Side chain changes in a minibinder against Endonuclease III

A leucine in a loop stands out among the mostly polar residues of this site on Endonuclease III, a DNA repair enzyme from Escherichia coli. The binder facing it is a helical protein of 94 residues. All structures here are computed, and every statement about binding rests on a prediction rather than a measurement.

Target sequence: MNKAKRLEILTRLRENNPHPTTELNFSSPFELLIAVLLSAQATDVSVNKATAKLYPVANTPAAMLELGVEGVKTYIKTIGLYNSKAENIIKTCRILLEQHNGEVPEDRAALEALPGVGRKTANVVLNTAFGWPTIAVDTHIFRVCNRTQFAPGKNVEQVEEKLLKVVPAEFKVDCHHWLILHGRYTCIARKPRCGSCIIEDLCEYKEKVDI

Starting design: MLDRIERRLRRLERRVRRGGLSEDERDEVAMQAMFLYIALMANAEADDEAASRRRDRLIERLGRVYHRLYGDGVDEEDSFKEFVEEAEEVKERQ

The predicted pose of the binder on its target:
């Protein structure tokens, strides 16, 4: 895909959704970090239902530690894998208090040292809470980039690297959210909605449907 | 109920391990895995701790079935999240 096509794609995505953001509900960097940890291998809807009950009673590391592992479990038991998630949340809260003054660190290495936080989670937190021009690549973005030929790669690491090279600076901050929402709601895995895709005419996918 | 779900899961794991699945067969296996996920989650609030941990292990195995079908190039955690998203879509259309 050439540079002119990429620019037009990004321009249309921005026009359609000028201020994209996560579908997770949060009111602080700490609430975002916890929501992202809970959302691993779970739906954002199920996380939001749980955090709507949890955050009014515990939305700081100290308050979370007061609940403890068993207290956290009572609020998140509707989320898959909640036992290990509760344990990791409490460990994370302890680290934030002991090493980061109770704050989420604006630092990649510090974020990646937290239990359950890998490169992708760190990229999401840095982008969404702190405005960094990171482009986390998940299965939705991987699929969209390879189908459209916007940023093809054999794995998520190659796609992320390509995206960082080809996405102009002014589009980087929002690119993750434009692409993930497009993959989640339009360019879906099993039956892409090419008939209503706003970038269909620019997409180089060979197996388009309903066009 | 968990024993029956695990027996069905083992059959899906064997089909995927043998390989050679057509696109239609992959879709069938994915749909069956999603129905097993839906069945697991339907009684989650009633579980004691031991049953809850067994349920988590079965969910992880279902996610790995989906990952082996559709997860090439992505992390298991991401394809697992997609699996859960699709299963919830299937549930809401019931």
């Amino acid at each position: 895909m050439n540079k002119a096509k990429r620019l037009e794609i990004l321009t249309r995505l921005r026009e359609n959704n000028p201020h994209p953001t996560t579908e997770l509900n949060f009111s602080s960097p700490f609430e975002l970090l916890i929501a992202v940890l809970l959302s691993a291998q779970a739906t954002d809807v199920s996380v939001n239902k749980a955090t709507a009950k949890l955050y009014p009673v515990a939305n700081t590391p100290a308050a979370m530690l007061e609940l403890g592992v068993e207290g956290v479990k009572t609020y998140i038991k509707t989320i898959g894998l909640y036992n290990s998630k509760a344990e990791n949340i409490i460990k994370t809260c302890r680290i934030l208090l002991e090493q980061h003054n109770g704050e989420v660190p604006e630092d990649r290495a510090a974020l990646e040292a937290l239990p359950g936080v890998g490169r992708k989670t760190a990229n999401v937190v840095l982008n969404t809470a702190f405005g960094w021009p990171t482009i986390a690549v998940d299965t939705h973005i991987f699929r969209v980039c390879n189908r459209t030929q916007f940023a093809p790669g054999k794995n998520v690491e190659q796609v992320e690297e390509k995206l960082l090279k080809v996405v102009p600076a002014e589009f980087k901050v929002d690119c993750h959210h434009w692409l993930i929402l497009h993959g989640r709601y339009t360019c879906i895995a099993r039956k892409p909605r090419c008939g209503s895709c706003i970038i269909e005419d620019l997409c180089e996918y060979k197996e388009k449907v309903d066009i | 109920m968990l024993d029956r779900i695990e027996r069905r899961l083992r059959r899906l794991e064997r089909r995927v391990r043998r390989g050679g699945l057509s696109e239609d067969e992959r879709d069938e296996v994915a749909m069956q895995a999603m129905f097993l996920y839906i069945a697991l989650m339907a009684n989650a609030e009633a579980d004691d701790e031991a049953a809850s941990r067994r349920r988590d292990r079965l969910i992880e195995r279902l996610g790995r079935v989906y990952h082996r079908l559709y997860g090439d190039g992505v992390d298991e955690e991401d394809s697992f999240k997609e699996f859960v998203e699709e299963a919830e879509e299937v549930k809401e259309r019931q």

The leucine is the target's L81, which meets helix 3 of the binder. Binder helix 4 lies along charged target residues, including D44, K120, R143 and R184. Each candidate is made from the working design, the best so far, and compared with it.

The first candidate carries E60F in helix 3 and ranks slightly worse. The glutamate rests against the target's L81, whereas the phenylalanine leaves it and only grazes the target's Q41. A hydrophobic ring placed near a leucine does not necessarily settle against it.

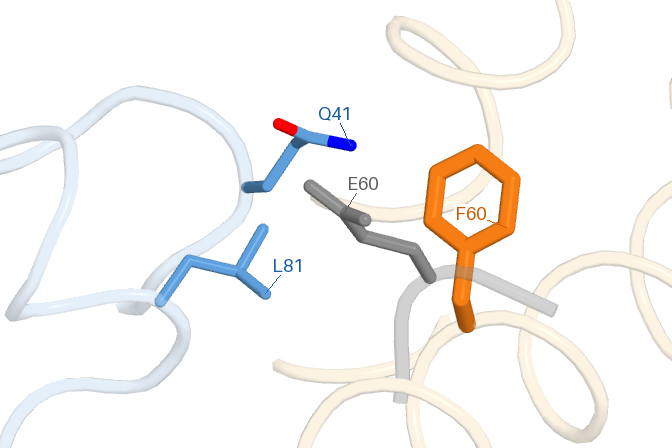
E60F near the target's Q41 and L81, with the old side chain in gray, the new one in orange and target residues in blue. Each close-up shows one of several predicted models, with close polar atoms joined by dashes; some don't hold up in repeat predictions, and the text doesn't count them.

K81W, in helix 4, comes out far behind in the prediction. The lysine forms a salt bridge with the target's D44 and hydrogen bonds to the target backbone at S39 and A42. Tryptophan instead lies against the target's Q41, A42 and T43, bonding to the backbone of Q41, and the binder shifts position. The lysine's small, charged tip probably anchors the helix in a way that a bulky, neutral ring cannot.

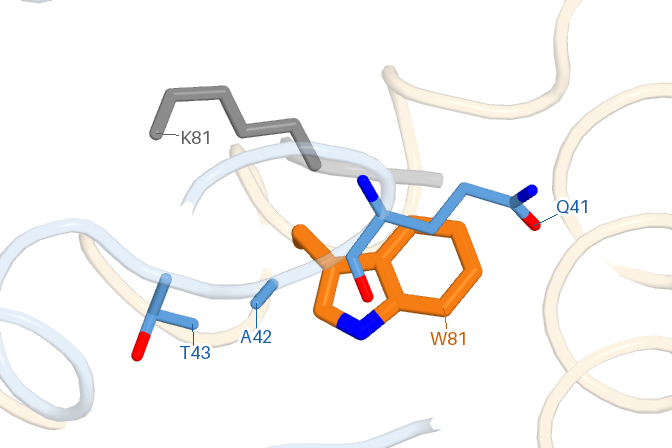
K81W beside the target's Q41, A42 and T43, with the old binder laid onto the new pose.

Pairing A50S in helix 3 with K81E gives a candidate that ranks worse. Binder position 50 makes no lasting contact in either form. Glutamate at 81 gives up the lysine's bonds and pairs with the target's K120, but also sits near the target's negative D138. The charge reversal is the likelier cause, although the changes are not tested separately.

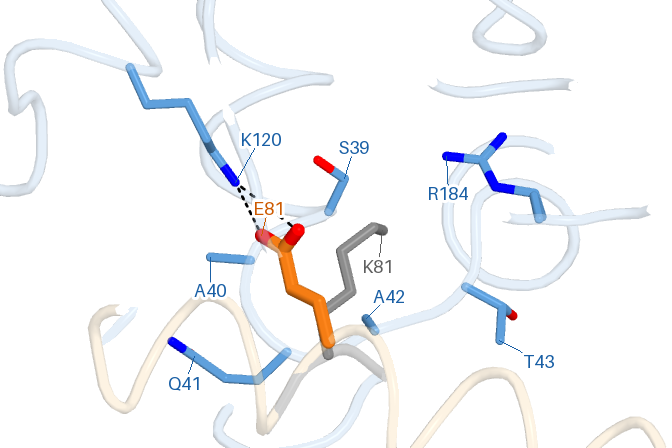
K81E among the target's S39, A40, Q41, A42 and K120.

The calculation disfavors V74S, in the loop before helix 4. Valine nestles against the target's T139, F142 and V156. Serine hydrogen bonds to T139 and still touches F142, but it loses V156, as does the backbone of the binder's neighboring G73. This largely nonpolar patch seems to suit a branched hydrocarbon better than a hydroxyl.

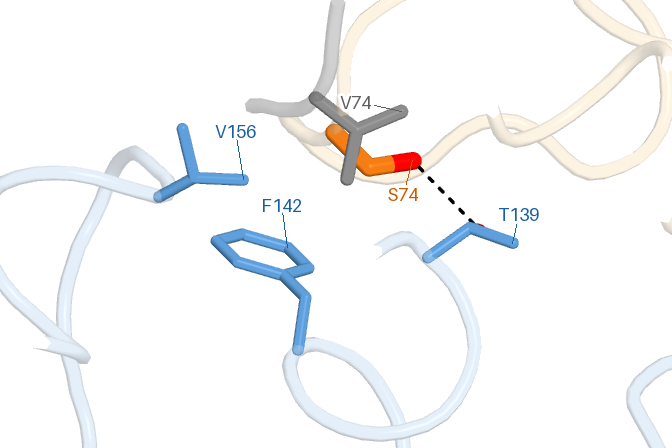
V74S with the target's T139, F142 and V156.

E82I, in helix 4, ranks worse. The glutamate touches the target's T139 and forms a salt bridge with its R143. Isoleucine contacts the target's T139 and H140 but has no charge to offer the arginine, and the packing apparently does not make up the difference.

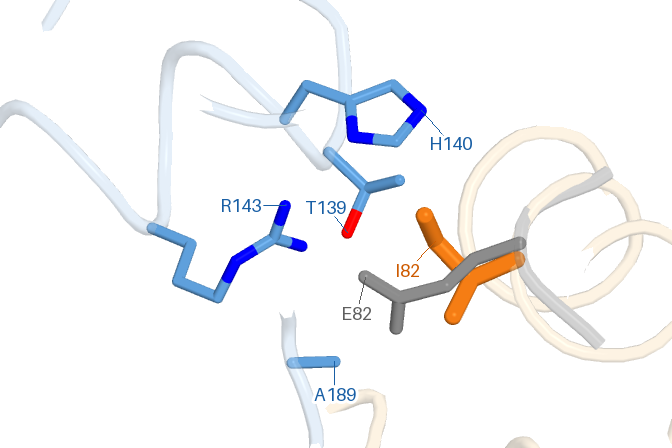
E82I near the target's T139, H140 and R143.

D78V and V84A, made together in helix 4, come out behind in the prediction. Valine at 78 stays against the target's D138 and T139 but loses the aspartate's salt bridge to the target's K120. Alanine at 84 touches the target's A42 just as valine does. The missing charge pair is a plausible explanation, though this candidate cannot assign the loss to either change.

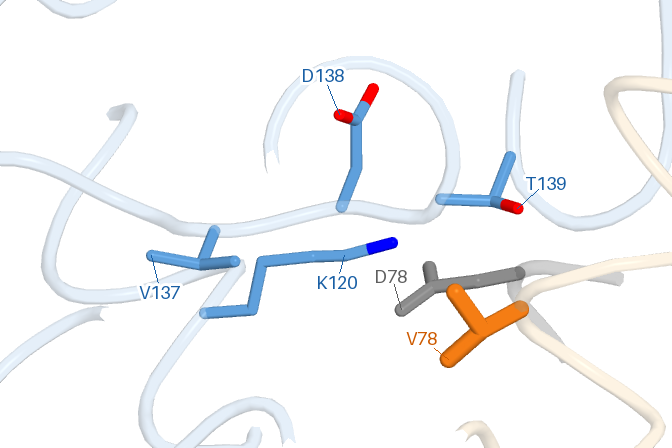
D78V with the target's K120, D138 and T139.

With D78E alone, the design ranks worse. Glutamate preserves the salt bridge to the target's K120 and adds a hydrogen bond to the target backbone at T139, but brings its charge close to the target's D138. Farther away, the binder's S52 loses its hydrogen bonds to the target's Y82 and N83. Length appears to matter at position 78 as well as charge.

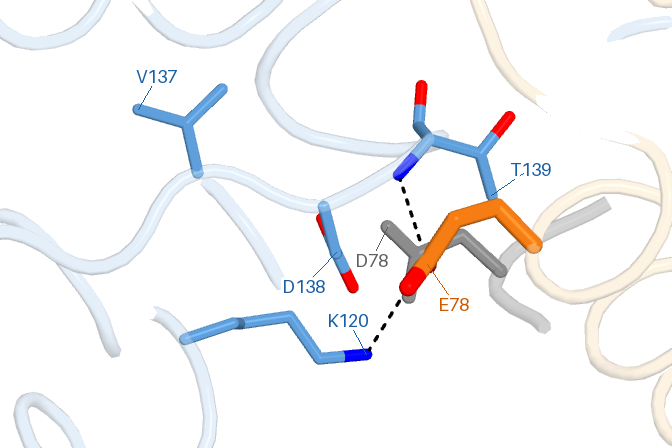
D78E with the target's K120, D138 and T139.

R53Y, in helix 3, comes out ahead in the prediction. The arginine forms a salt bridge with the target's E87 but also lies near the target's positive K73. Tyrosine gives up the bridge, hydrogen bonds to K73 and keeps contact with the target's N83, while the binder's I59 settles against the target's L81. Relief from repulsion may be worth more here than the salt bridge. R53Y enters the working design.

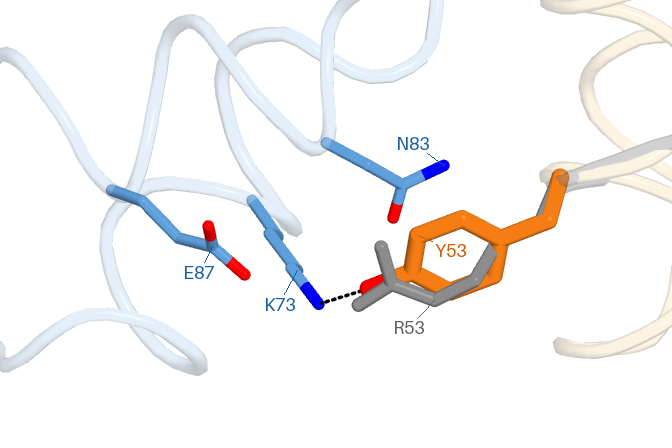
R53Y among the target's K73, N83 and E87.

The next candidate combines D27E in helix 2 with F80M in helix 4 and ranks better. Both positions keep their partners: the acid at 27 pairs with the target's R190, and methionine takes over the ring's contact with the target's Q41. Elsewhere, binder D75 gains a salt bridge to target K120, and binder E82 a hydrogen bond to target T139. A subtly better seating could explain the result, but neither change can be credited alone. Both are carried forward.

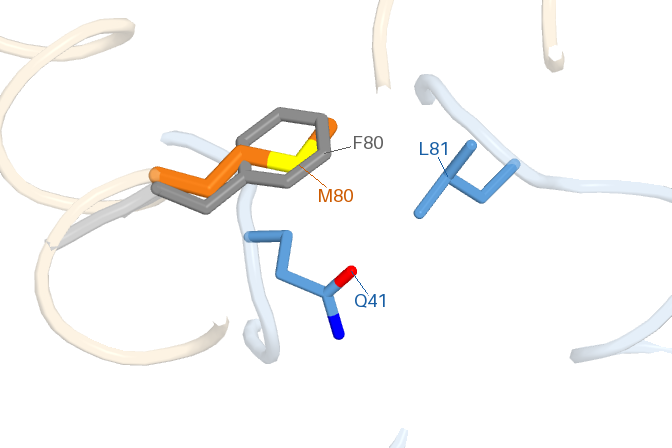
F80M beside the target's Q41 and L81.

S79A with V84A, both in helix 4, ranks about the same and is not kept. Binder position 79 has no consistent partner before or after, and alanine at 84 still reaches the target's A42. This tolerance suggests that D78V was the costly half of the earlier pair, although the working design has changed since then.

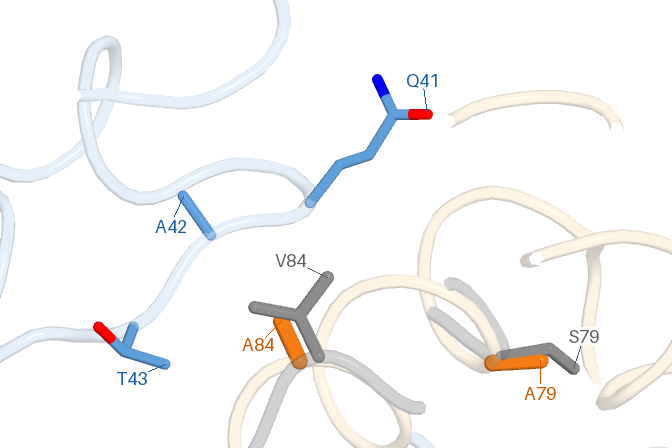
V84A and S79A with the target's Q41, A42 and T43.

E60Y, in helix 3, is disfavored by the calculation. Tyrosine maintains the glutamate's contact with the target's L81, but hydrogen bonds disappear elsewhere, including those from binder S52 to target Y82 and from binder D56 to target N83. Neither aromatic residue improves on glutamate, perhaps because a ring here unsettles the polar contacts along the helix.

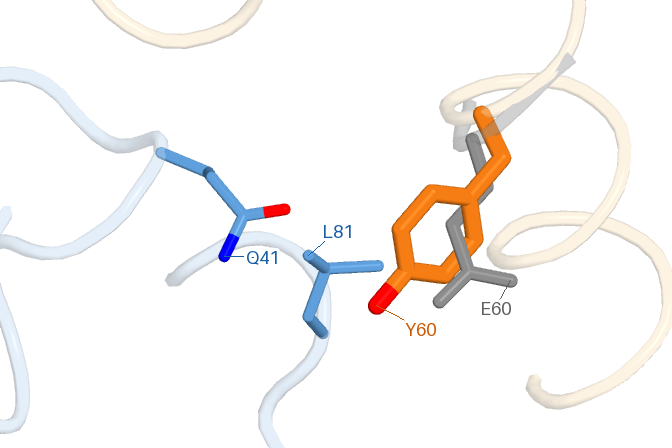
E60Y near the target's Q41 and L81.

Reversing a charge in helix 2 with E45K puts the candidate behind in the prediction. The glutamate leans on the target's T78, while the lysine finds no stable partner. The recently gained bonds from the binder's D75 and E82 also vanish. No salt bridge is broken at position 45 itself, so its contacts explain the result only in part.

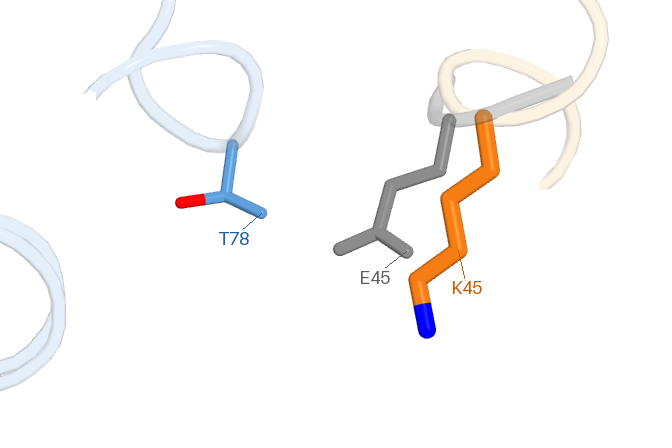
E45K and the target's T78.

E92Q, near the end of helix 4, leaves the ranking essentially unchanged. Neither side chain engages the target consistently, so this charge seems to matter little to the interface. The working design keeps its glutamate.

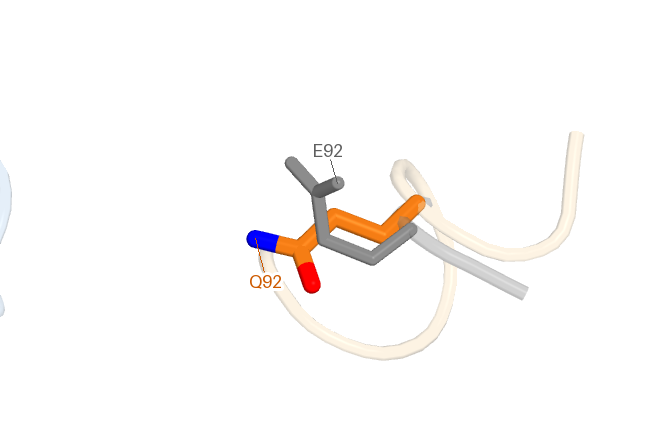
E92Q, with no target residue close enough to be drawn.

The candidate with E85H, in helix 4, ranks far worse. The glutamate hydrogen bonds to the target's H140 and forms a salt bridge with its R184. Histidine makes neither bond and simply rests against the target's T43 and R184. A carboxylate can accept a hydrogen bond while balancing a positive charge, a double role that a mostly neutral ring probably cannot fill.

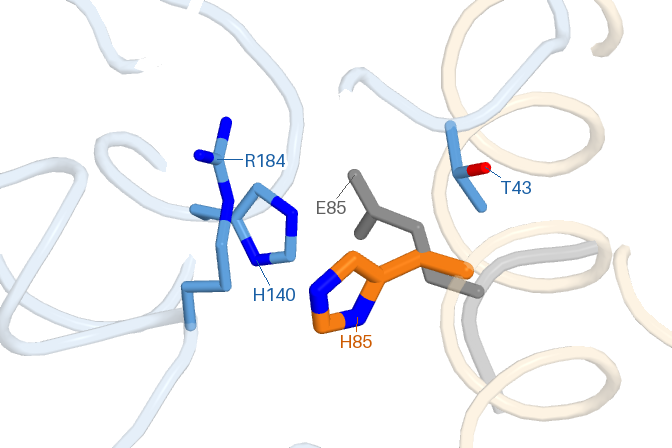
E85H among the target's T43, H140 and R184.

G73S, in the binder's loop, comes out behind in the prediction. Glycine bonds backbone to backbone with the target's V156. Serine instead touches the target's F142 and bonds to the target backbone at K154, and the binder's V74 loses its hold on V156. Having no side chain, glycine may allow a loop shape that serves both binder positions.

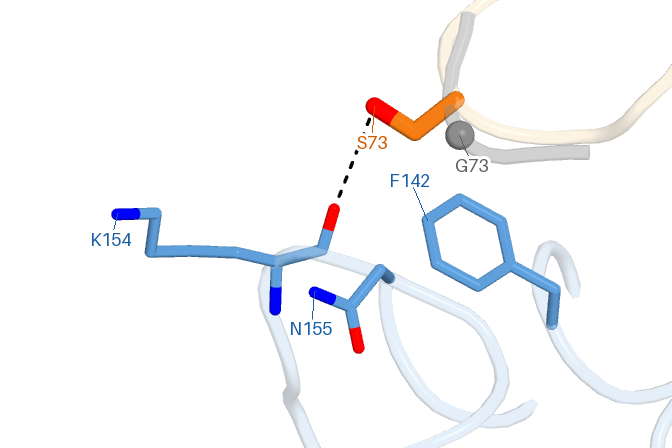
G73S near the target's F142, K154 and N155.

The calculation strongly disfavors D56L combined with E60I in helix 3. Aspartate at 56 hydrogen bonds to the target's N83 and to the backbone of its L81, whereas leucine only lies against the target's G80 and L81. Isoleucine at 60 retains the contact with L81. The salt bridge from binder E27 to target R190 is lost as well. The changes are not separated, but the result suggests that covering the target's leucine is no substitute for satisfying the polar groups around it.

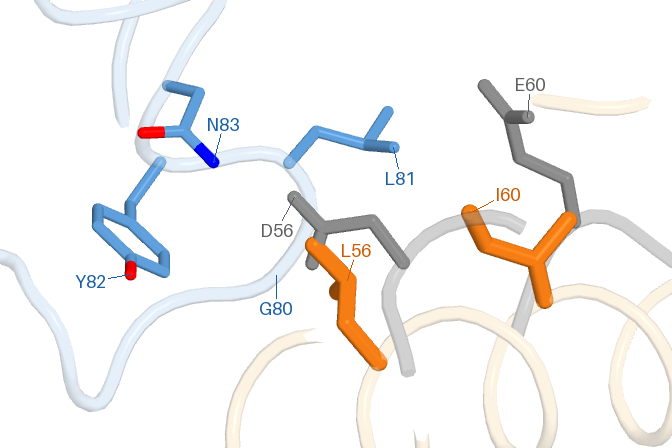
D56L and E60I with the target's G80, L81, Y82 and N83.

M80T, in helix 4, ranks better. Threonine sits against the target's Q41 as methionine does, and no other contact changes. A small polar residue may be a more suitable neighbor for glutamine, but the contacts do not explain the gain. M80T joins the working design.

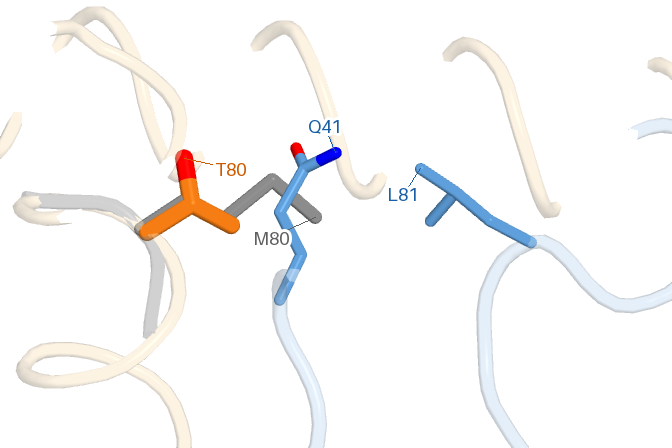
M80T beside the target's Q41 and L81.

E86D, also in helix 4, comes out about level. Glutamate forms a salt bridge with the target's R190, which the shorter aspartate hardly reaches. The bridge may be dispensable because the binder's E27 pairs with the same arginine. The change is not adopted.

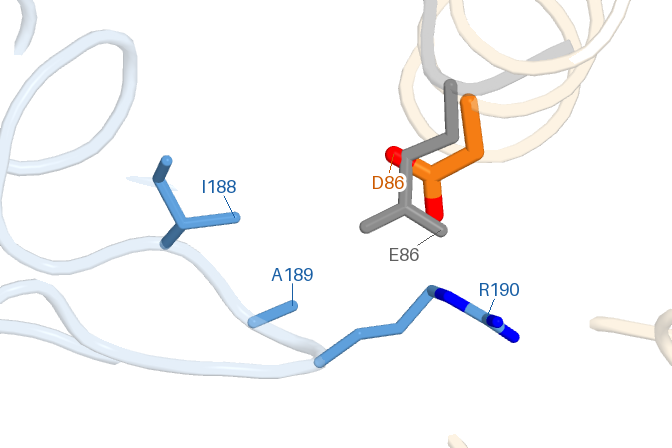
E86D near the target's I188, A189 and R190.

The best design overall carries D27E, R53Y and F80T, the last reached by way of methionine. It ranks far better than the starting design, and its interface is predicted with confidence. In this model the binder's Y53 still touches the target's N83 but shows no hydrogen bond to its K73, so that bond is an uncertain explanation for the tyrosine's advantage.

Final design: MLDRIERRLRRLERRVRRGGLSEDEREEVAMQAMFLYIALMANAEADDEAASYRRDRLIERLGRVYHRLYGDGVDEEDSTKEFVEEAEEVKERQ

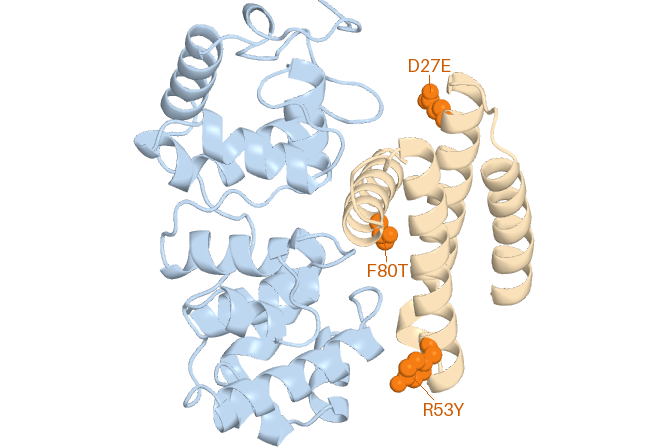
The whole final complex, with the target in pale blue, the binder in pale orange and side chains that differ from the start as orange spheres.

Against this target, the predictions favor a binder with closely matched charges along helix 4. The strongest cases are lysine at 81, for the target's D44 and nearby backbone, and glutamate at 85, for the target's H140 and R184. Glutamate at 82 suits the target's R143, and a short aspartate at 78 reaches the target's K120 while keeping its charge away from the target's D138. In the binder's loop, glycine at 73 and valine at 74 fit the patch around the target's V156.

Around the target's L81 and N83, the predictions favor keeping the binder's acids at 56 and 60, with tyrosine rather than arginine at 53. They also prefer a small threonine at 80 beside the target's Q41, and glutamate over lysine at 45. The best design keeps an acid at 27 facing the target's R190, while binder positions 79, 84, 86 and 92 tolerate the modest changes tried. The changes to avoid are those that trade a well-placed polar group for bulk or hydrophobic contact, bring like charges together, or disturb the loop's backbone pairing with the target.